Side-chain replacements in a minibinder against a Lar family protein

The target is a Lar family restriction alleviation protein from Coriobacteriia.

Target sequence: MSAKTTELKPCPFCGSGNMRYKEAEHAVVCARCKARGSIAPDEEMAIRMWDERAGELKPDSWEKLEEDANLGCRDYCEKHRLEECDYNMRVHMLDRAKKLAGIEEEAQR

Starting binder, 66 residues: SVFMYFFKKLIKLLLLGKDKELRILIKEIRKGFDKHLKNNPDDDKDVIIGDRDKFIEIIERILAKN

Computed backbone of the complex, before any changes:
């Protein structure tokens, strides 16, 4: 029985279980919505990076935002891969709140 | 910080579904940020005012949606 038969985590954007590694793209790609994981030097690393990213992209919630609001700026920015800056943390938290409240704008940038 | 204080209050009210309290929170935000600016004249006023306006905008949009 193959030890390499590892089930990829579902796509965090569309929920599809149809994930595959595409060598030409050097990344895992969702066949349904075409979301692409981080570019990696080989298949094993691409899968590992996808699994970590998919876990971090779980649906957000008010409870998670409340929990994160108790972090310090350094911890928050590190967790969410932001340059450490109080402004970056505040904008990120406000954008989360807009999405959870259903009032986000499509052109936020 | 004044931002985090009011941000945590906003989240708690939204978790509890207390829409009427959101209008009260807007008044509290205006008073609290203005008091902060008065007591901390060395802080960057544009940043503090920007945060205040973003909070009020978000809350007003939530109220308008409901």
């Amino acid at each position: 029985m193959s030890a390499k038969t590892t089930e990829l985590k579902p796509c965090p954007f569309c929920g599809s279980g149809n994930m595959r590694y595409k060598e030409a793209e050097h990344a895992v790609v969702c066949a349904r919505c075409k979301a692409r994981g981080s570019i990696a030097p080989d298949e094993e690393m691409a899968i590992r990076m996808w699994d970590e990213r998919a876990g971090e992209l779980k649906p957000d919630s008010w409870e998670k935002l409340e929990e994160d609001a108790n972090l310090g700026c350094r911890d928050y920015c590190e967790k969410h891969r932001l340059e450490e800056c109080d402004y970056n943390m505040r904008v990120h938290m406000l954008d989360r709140a807009k999405k959870l409240a259903g009032i986000e704008e499509e052109a936020q940038r | 910080s004044v931002f985090m204080y009011f941000f945590k209050k906003l989240i708690k009210l939204l978790l509890l579904g207390k829409d009427k309290e959101l209008r009260i929170l807007i008044k509290e935000i205006r008073k609290g940020f203005d008091k902060h600016l008065k007591n901390n004249p060395d802080d960057d006023k544009d940043v503090i005012i920007g945060d205040r306006d973003k909070f009020i905008e978000i809350i007003e949009r939530i109220l308008a949606k409901n």

The site is mostly helical. Target W62, L65, A69, M93, L94, A97 and A101 form a nonpolar surface, accompanied by charged E63, E66, R90 and K98 and a loop containing G102 and I103. The binder faces it with helices 1 and 3.

All structures and outcomes here are computed, from predicted complexes scored at the interface, and none is measured. Each variant is made from and compared with the baseline, the best design so far. Residues belong to the binder unless marked as the target's.

1. K54->H/K65->N scores above the starting design and becomes the baseline. In helix 3, H54 keeps the lysine's contact with target L94 and adds packing and a hydrogen bond to target K98. Removing a positive charge beside that lysine may help. The hydrogen bond from position 65 moves from the backbone of target G102 to that of A101, and neither replacement can be credited alone.

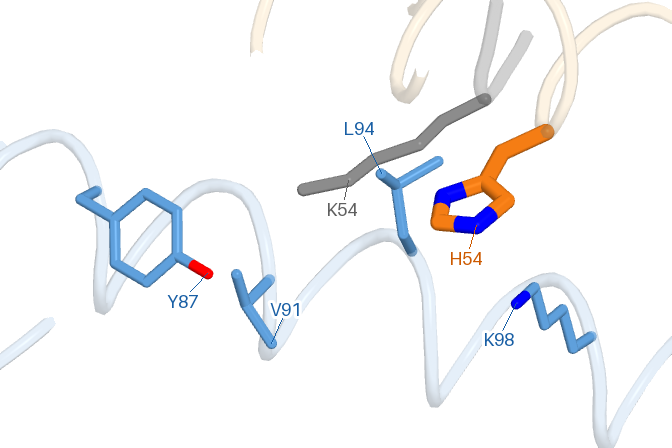
K54->H beside target L94 and K98, with the old side chain gray, the new one orange and target residues blue. The close-ups each come from a single predicted structure, whose polar contacts are dashed; the description keeps to bonds found in a majority of the models.

2. R61->L lowers predicted affinity and is dropped. In helix 3, R61 lies against target A101 and I103 and hydrogen-bonds to the backbone of target G102. Leucine, shorter and without a side-chain donor, makes no lasting contact, and H54 also loses its hold on target K98.

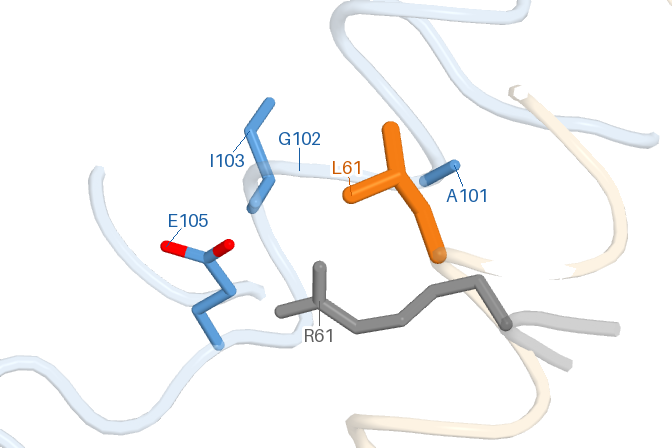
R61->L near target A101, G102 and I103.

3. F3->Q/I58->M scores far below the baseline, which stands. F3 in helix 1 rests on target R90, M93 and L94, and I58 in helix 3 on target A97, K98 and I103. The variant cannot be placed reliably, so its contacts are unknown. Disturbed nonpolar packing is a plausible cause, at either position or both.

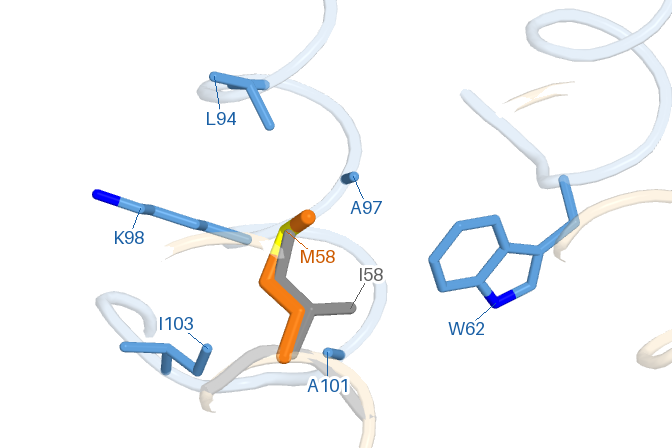
I58->M, laid onto the earlier design's pose, near target A97, K98 and I103.

4. L15->M is inferior by the score, so helix 1 keeps its leucine. Both side chains touch target W62, E63 and E66, leaving the result unexplained locally. Elsewhere, F3 parts from target M93 and H54 from target K98.

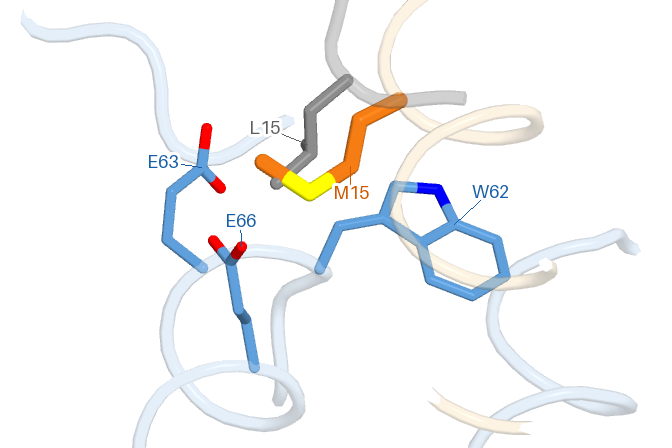
L15->M beside target W62, E63 and E66.

5. With L14->T, predicted affinity rises, giving a new baseline. The smaller, more polar threonine in helix 1 still meets target W62, and L10 now joins it there. However, F3, F7 and I58 lose contact with target M93, A69 and I103, respectively, so the contacts do not clearly explain the gain.

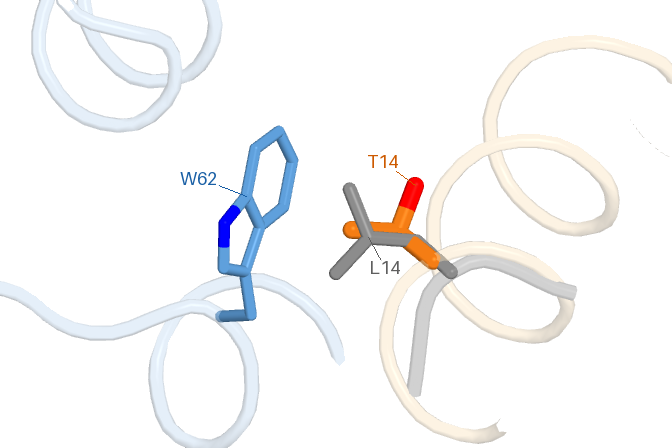
L14->T beside target W62.

6. E57->K/I58->Q is far inferior by the score and is discarded. In the baseline's helix 3, E57 touches target I103, and I58 touches target A97 and K98. No dependable binding arrangement emerges for the variant. Position 58 has now changed in two large losses, which suggests that isoleucine matters, although the charge reversal at 57 could also be responsible here.

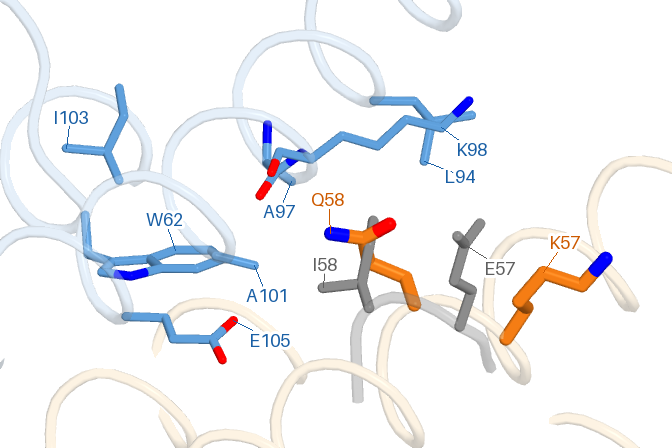
E57->K/I58->Q near target A97, K98 and I103.

7. F7->M/K12->R is superior by the score, and both helix 1 replacements are carried forward. F7 contacts target L65, M93 and A97, whereas the flexible, still nonpolar M7 settles on target M93 and L94. K12 only grazes target E66, but R12 forms a salt bridge with it. F3 also regains target M93. The gain may come from the repacking, the charge pair or both.

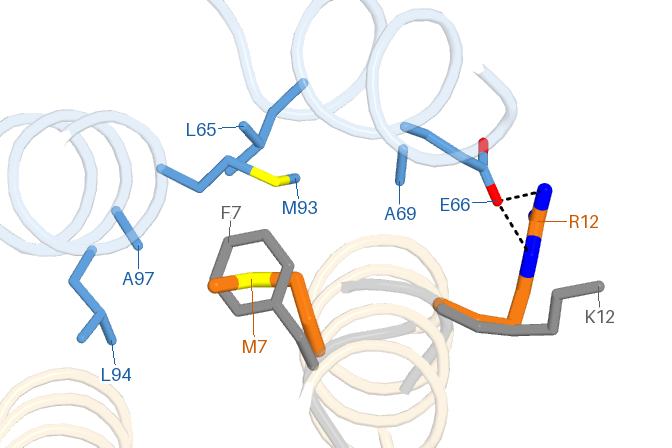
F7->M/K12->R with target L65, E66, M93 and L94.

8. F55->M scores about level with the baseline and is not adopted. The phenylalanine in helix 3 sits against target L94, which methionine hardly reaches. Contacts gained elsewhere, such as M4 with target M89, may offset those lost, such as M7 with target M93.

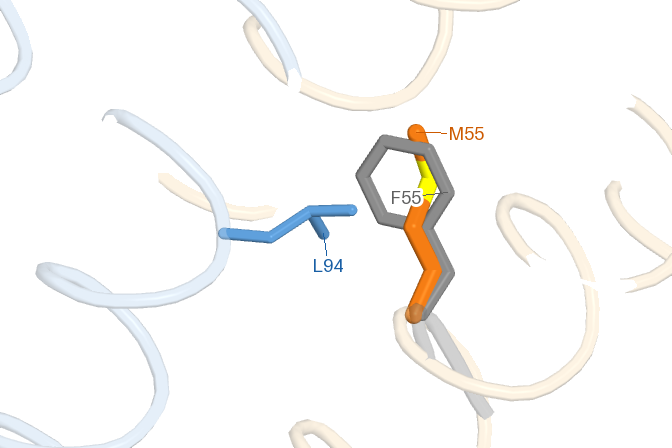
F55->M beside target L94.

9. For F3->A/F55->K, predicted affinity falls, and both phenylalanines stay. Alanine gives up the ring's packing on target R90, M93 and L94, merely brushing the first, and K55 scarcely meets target L94. The salt bridge from D51 to target R90 also disappears. Since position 55 tolerates methionine, losing F3 seems the likelier cause, but lysine may carry its own cost.

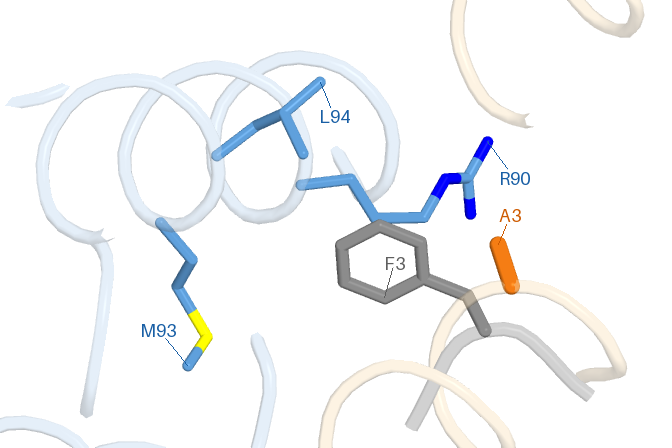
F3->A near target R90, M93 and L94.

10. R61->I scores below the baseline and is set aside. Isoleucine retains target A101 but loses target I103 and the hydrogen bond to target G102. H54 again parts from target K98, which now pairs with E57. As with leucine, the inference is that this loop suits arginine's reach and hydrogen bonding better than a shorter hydrocarbon.

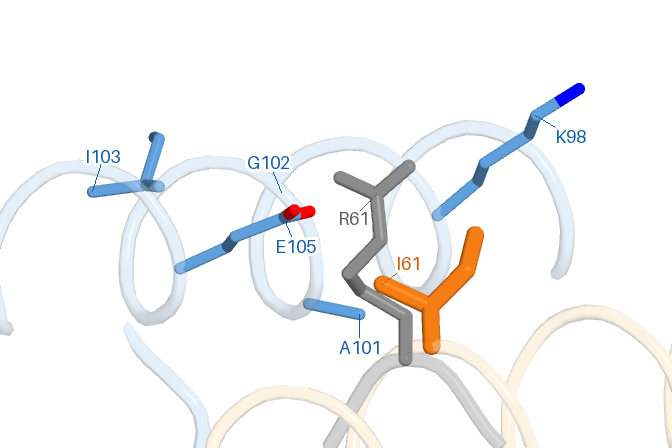
R61->I near target K98, A101, G102 and I103.

11. F3->M/V47->R lowers predicted affinity, leaving the baseline in place. M3 keeps target R90 but no longer covers target M93 and L94. In helix 3, R47 touches target Y87 as valine does, while bringing a positive charge close to target R90. Reduced packing and repulsion may both contribute.

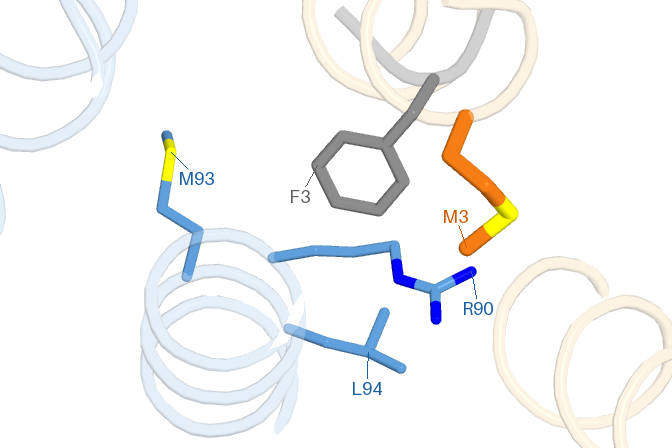
F3->M near target R90, M93 and L94.

12. M7->E scores far below the baseline and is rejected. Methionine lies on target M93 and L94, while the glutamate variant has no trustworthy placement. This single replacement shows how sensitive position 7 is, probably because a charge against nonpolar side chains loses its water without gaining a partner.

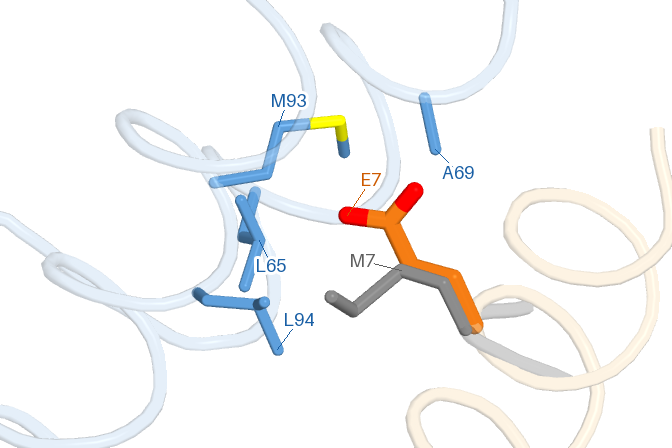
M7->E, laid onto the earlier design's pose, near target M93 and L94.

13. With M7->Q, predicted affinity falls sharply, so methionine remains. Glutamine keeps target M93 but loses target L94, and F3 loses target M93. Because glutamine is uncharged and close to methionine in size, polarity itself appears costly here.

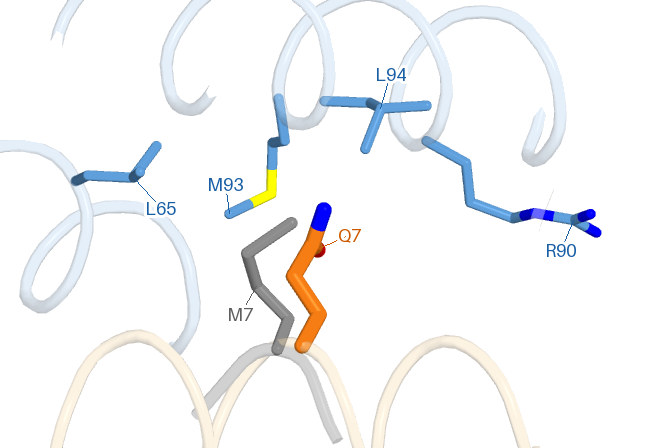
M7->Q near target L65, M93 and L94.

14. M7->R/E57->Q is far inferior by the score and is not kept. The prediction is too uncertain to say what replaces the contacts of M7 with target M93 and L94, or of E57 with target I103. The result fits a nonpolar preference at position 7, though the two replacements are not separated.

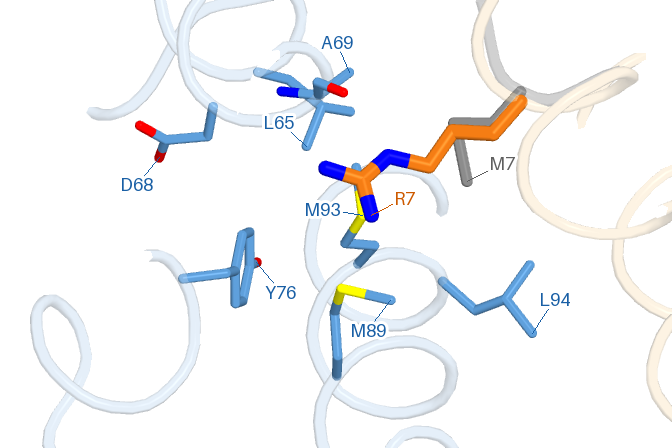
M7->R, laid onto the earlier design's pose, near target L65, M93 and L94.

15. M7->T/H54->Y brings a large fall in predicted affinity, and the baseline holds. The short threonine is almost out of reach of target M93 and L94. Y54 preserves packing on target L94 and K98, but its hydrogen bond goes to target D95 instead of K98, and R61 loses its bond to target G102. Poor filling at position 7 is a likely cause, although tyrosine is not tested alone.

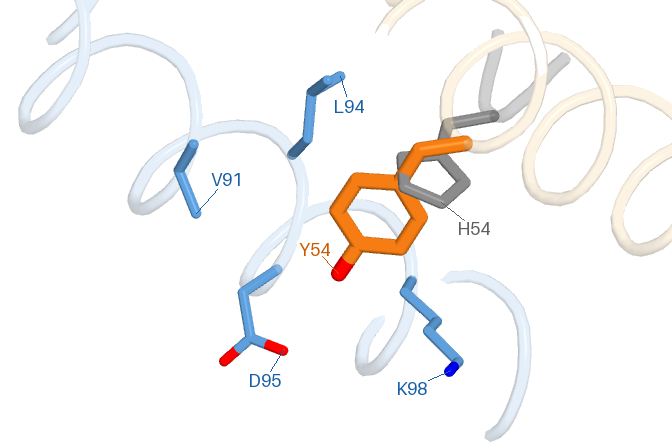
H54->Y near target L94, D95 and K98.

16. D51->I leaves the score essentially unchanged, and aspartate is retained. This helix 3 position trades a salt bridge with target R90 for nonpolar contact with target L94, suggesting that the two are of similar value here.

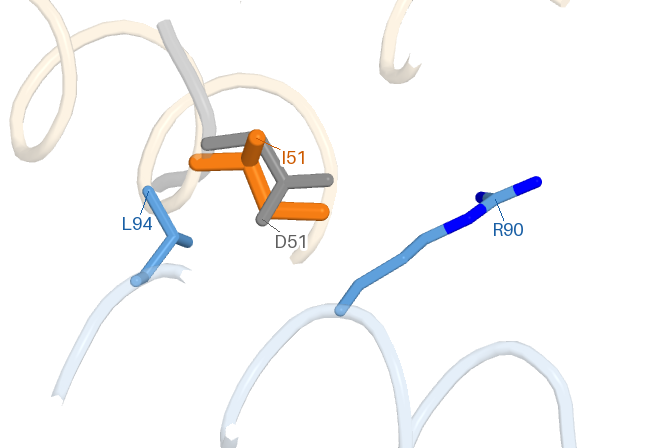
D51->I beside target R90 and L94.

The best design overall is variant 7, which carries F7->M/K12->R/L14->T/K54->H/K65->N. It scores far above the start, and its interface is predicted with confidence.

Final sequence: SVFMYFMKKLIRLTLLGKDKELRILIKEIRKGFDKHLKNNPDDDKDVIIGDRDHFIEIIERILANN

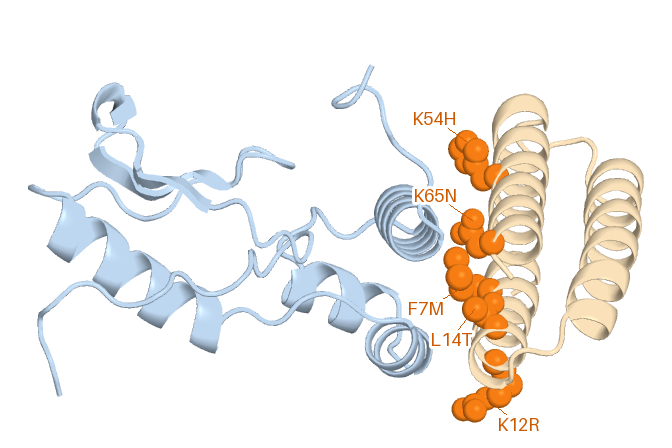
The final complex, with the target pale blue, the binder pale orange and side chains that differ from the start as orange spheres.

The predictions favor a nonpolar center, with an aromatic F3 and a hydrophobic residue such as methionine at position 7 covering target M93 and L94, and I58 against target A97 and K98. The evidence is firmest for position 7, since F3 and I58 change only in paired replacements. Around target W62, where L10, I11 and I62 also sit, threonine is preferred to leucine at 14, and leucine to methionine at 15.

Around this center, the favored design places polar side chains with specific partners: R12 with target E66, H54 with target K98, and R61 and N65 with the target backbone at G102 and A101. Position 51 tolerates isoleucine and position 55 methionine. The predictions argue against charged or polar residues at 7, shorter aliphatic ones at 61 and, more tentatively, removing the ring at 3, replacing I58 or adding positive charge beside target R90.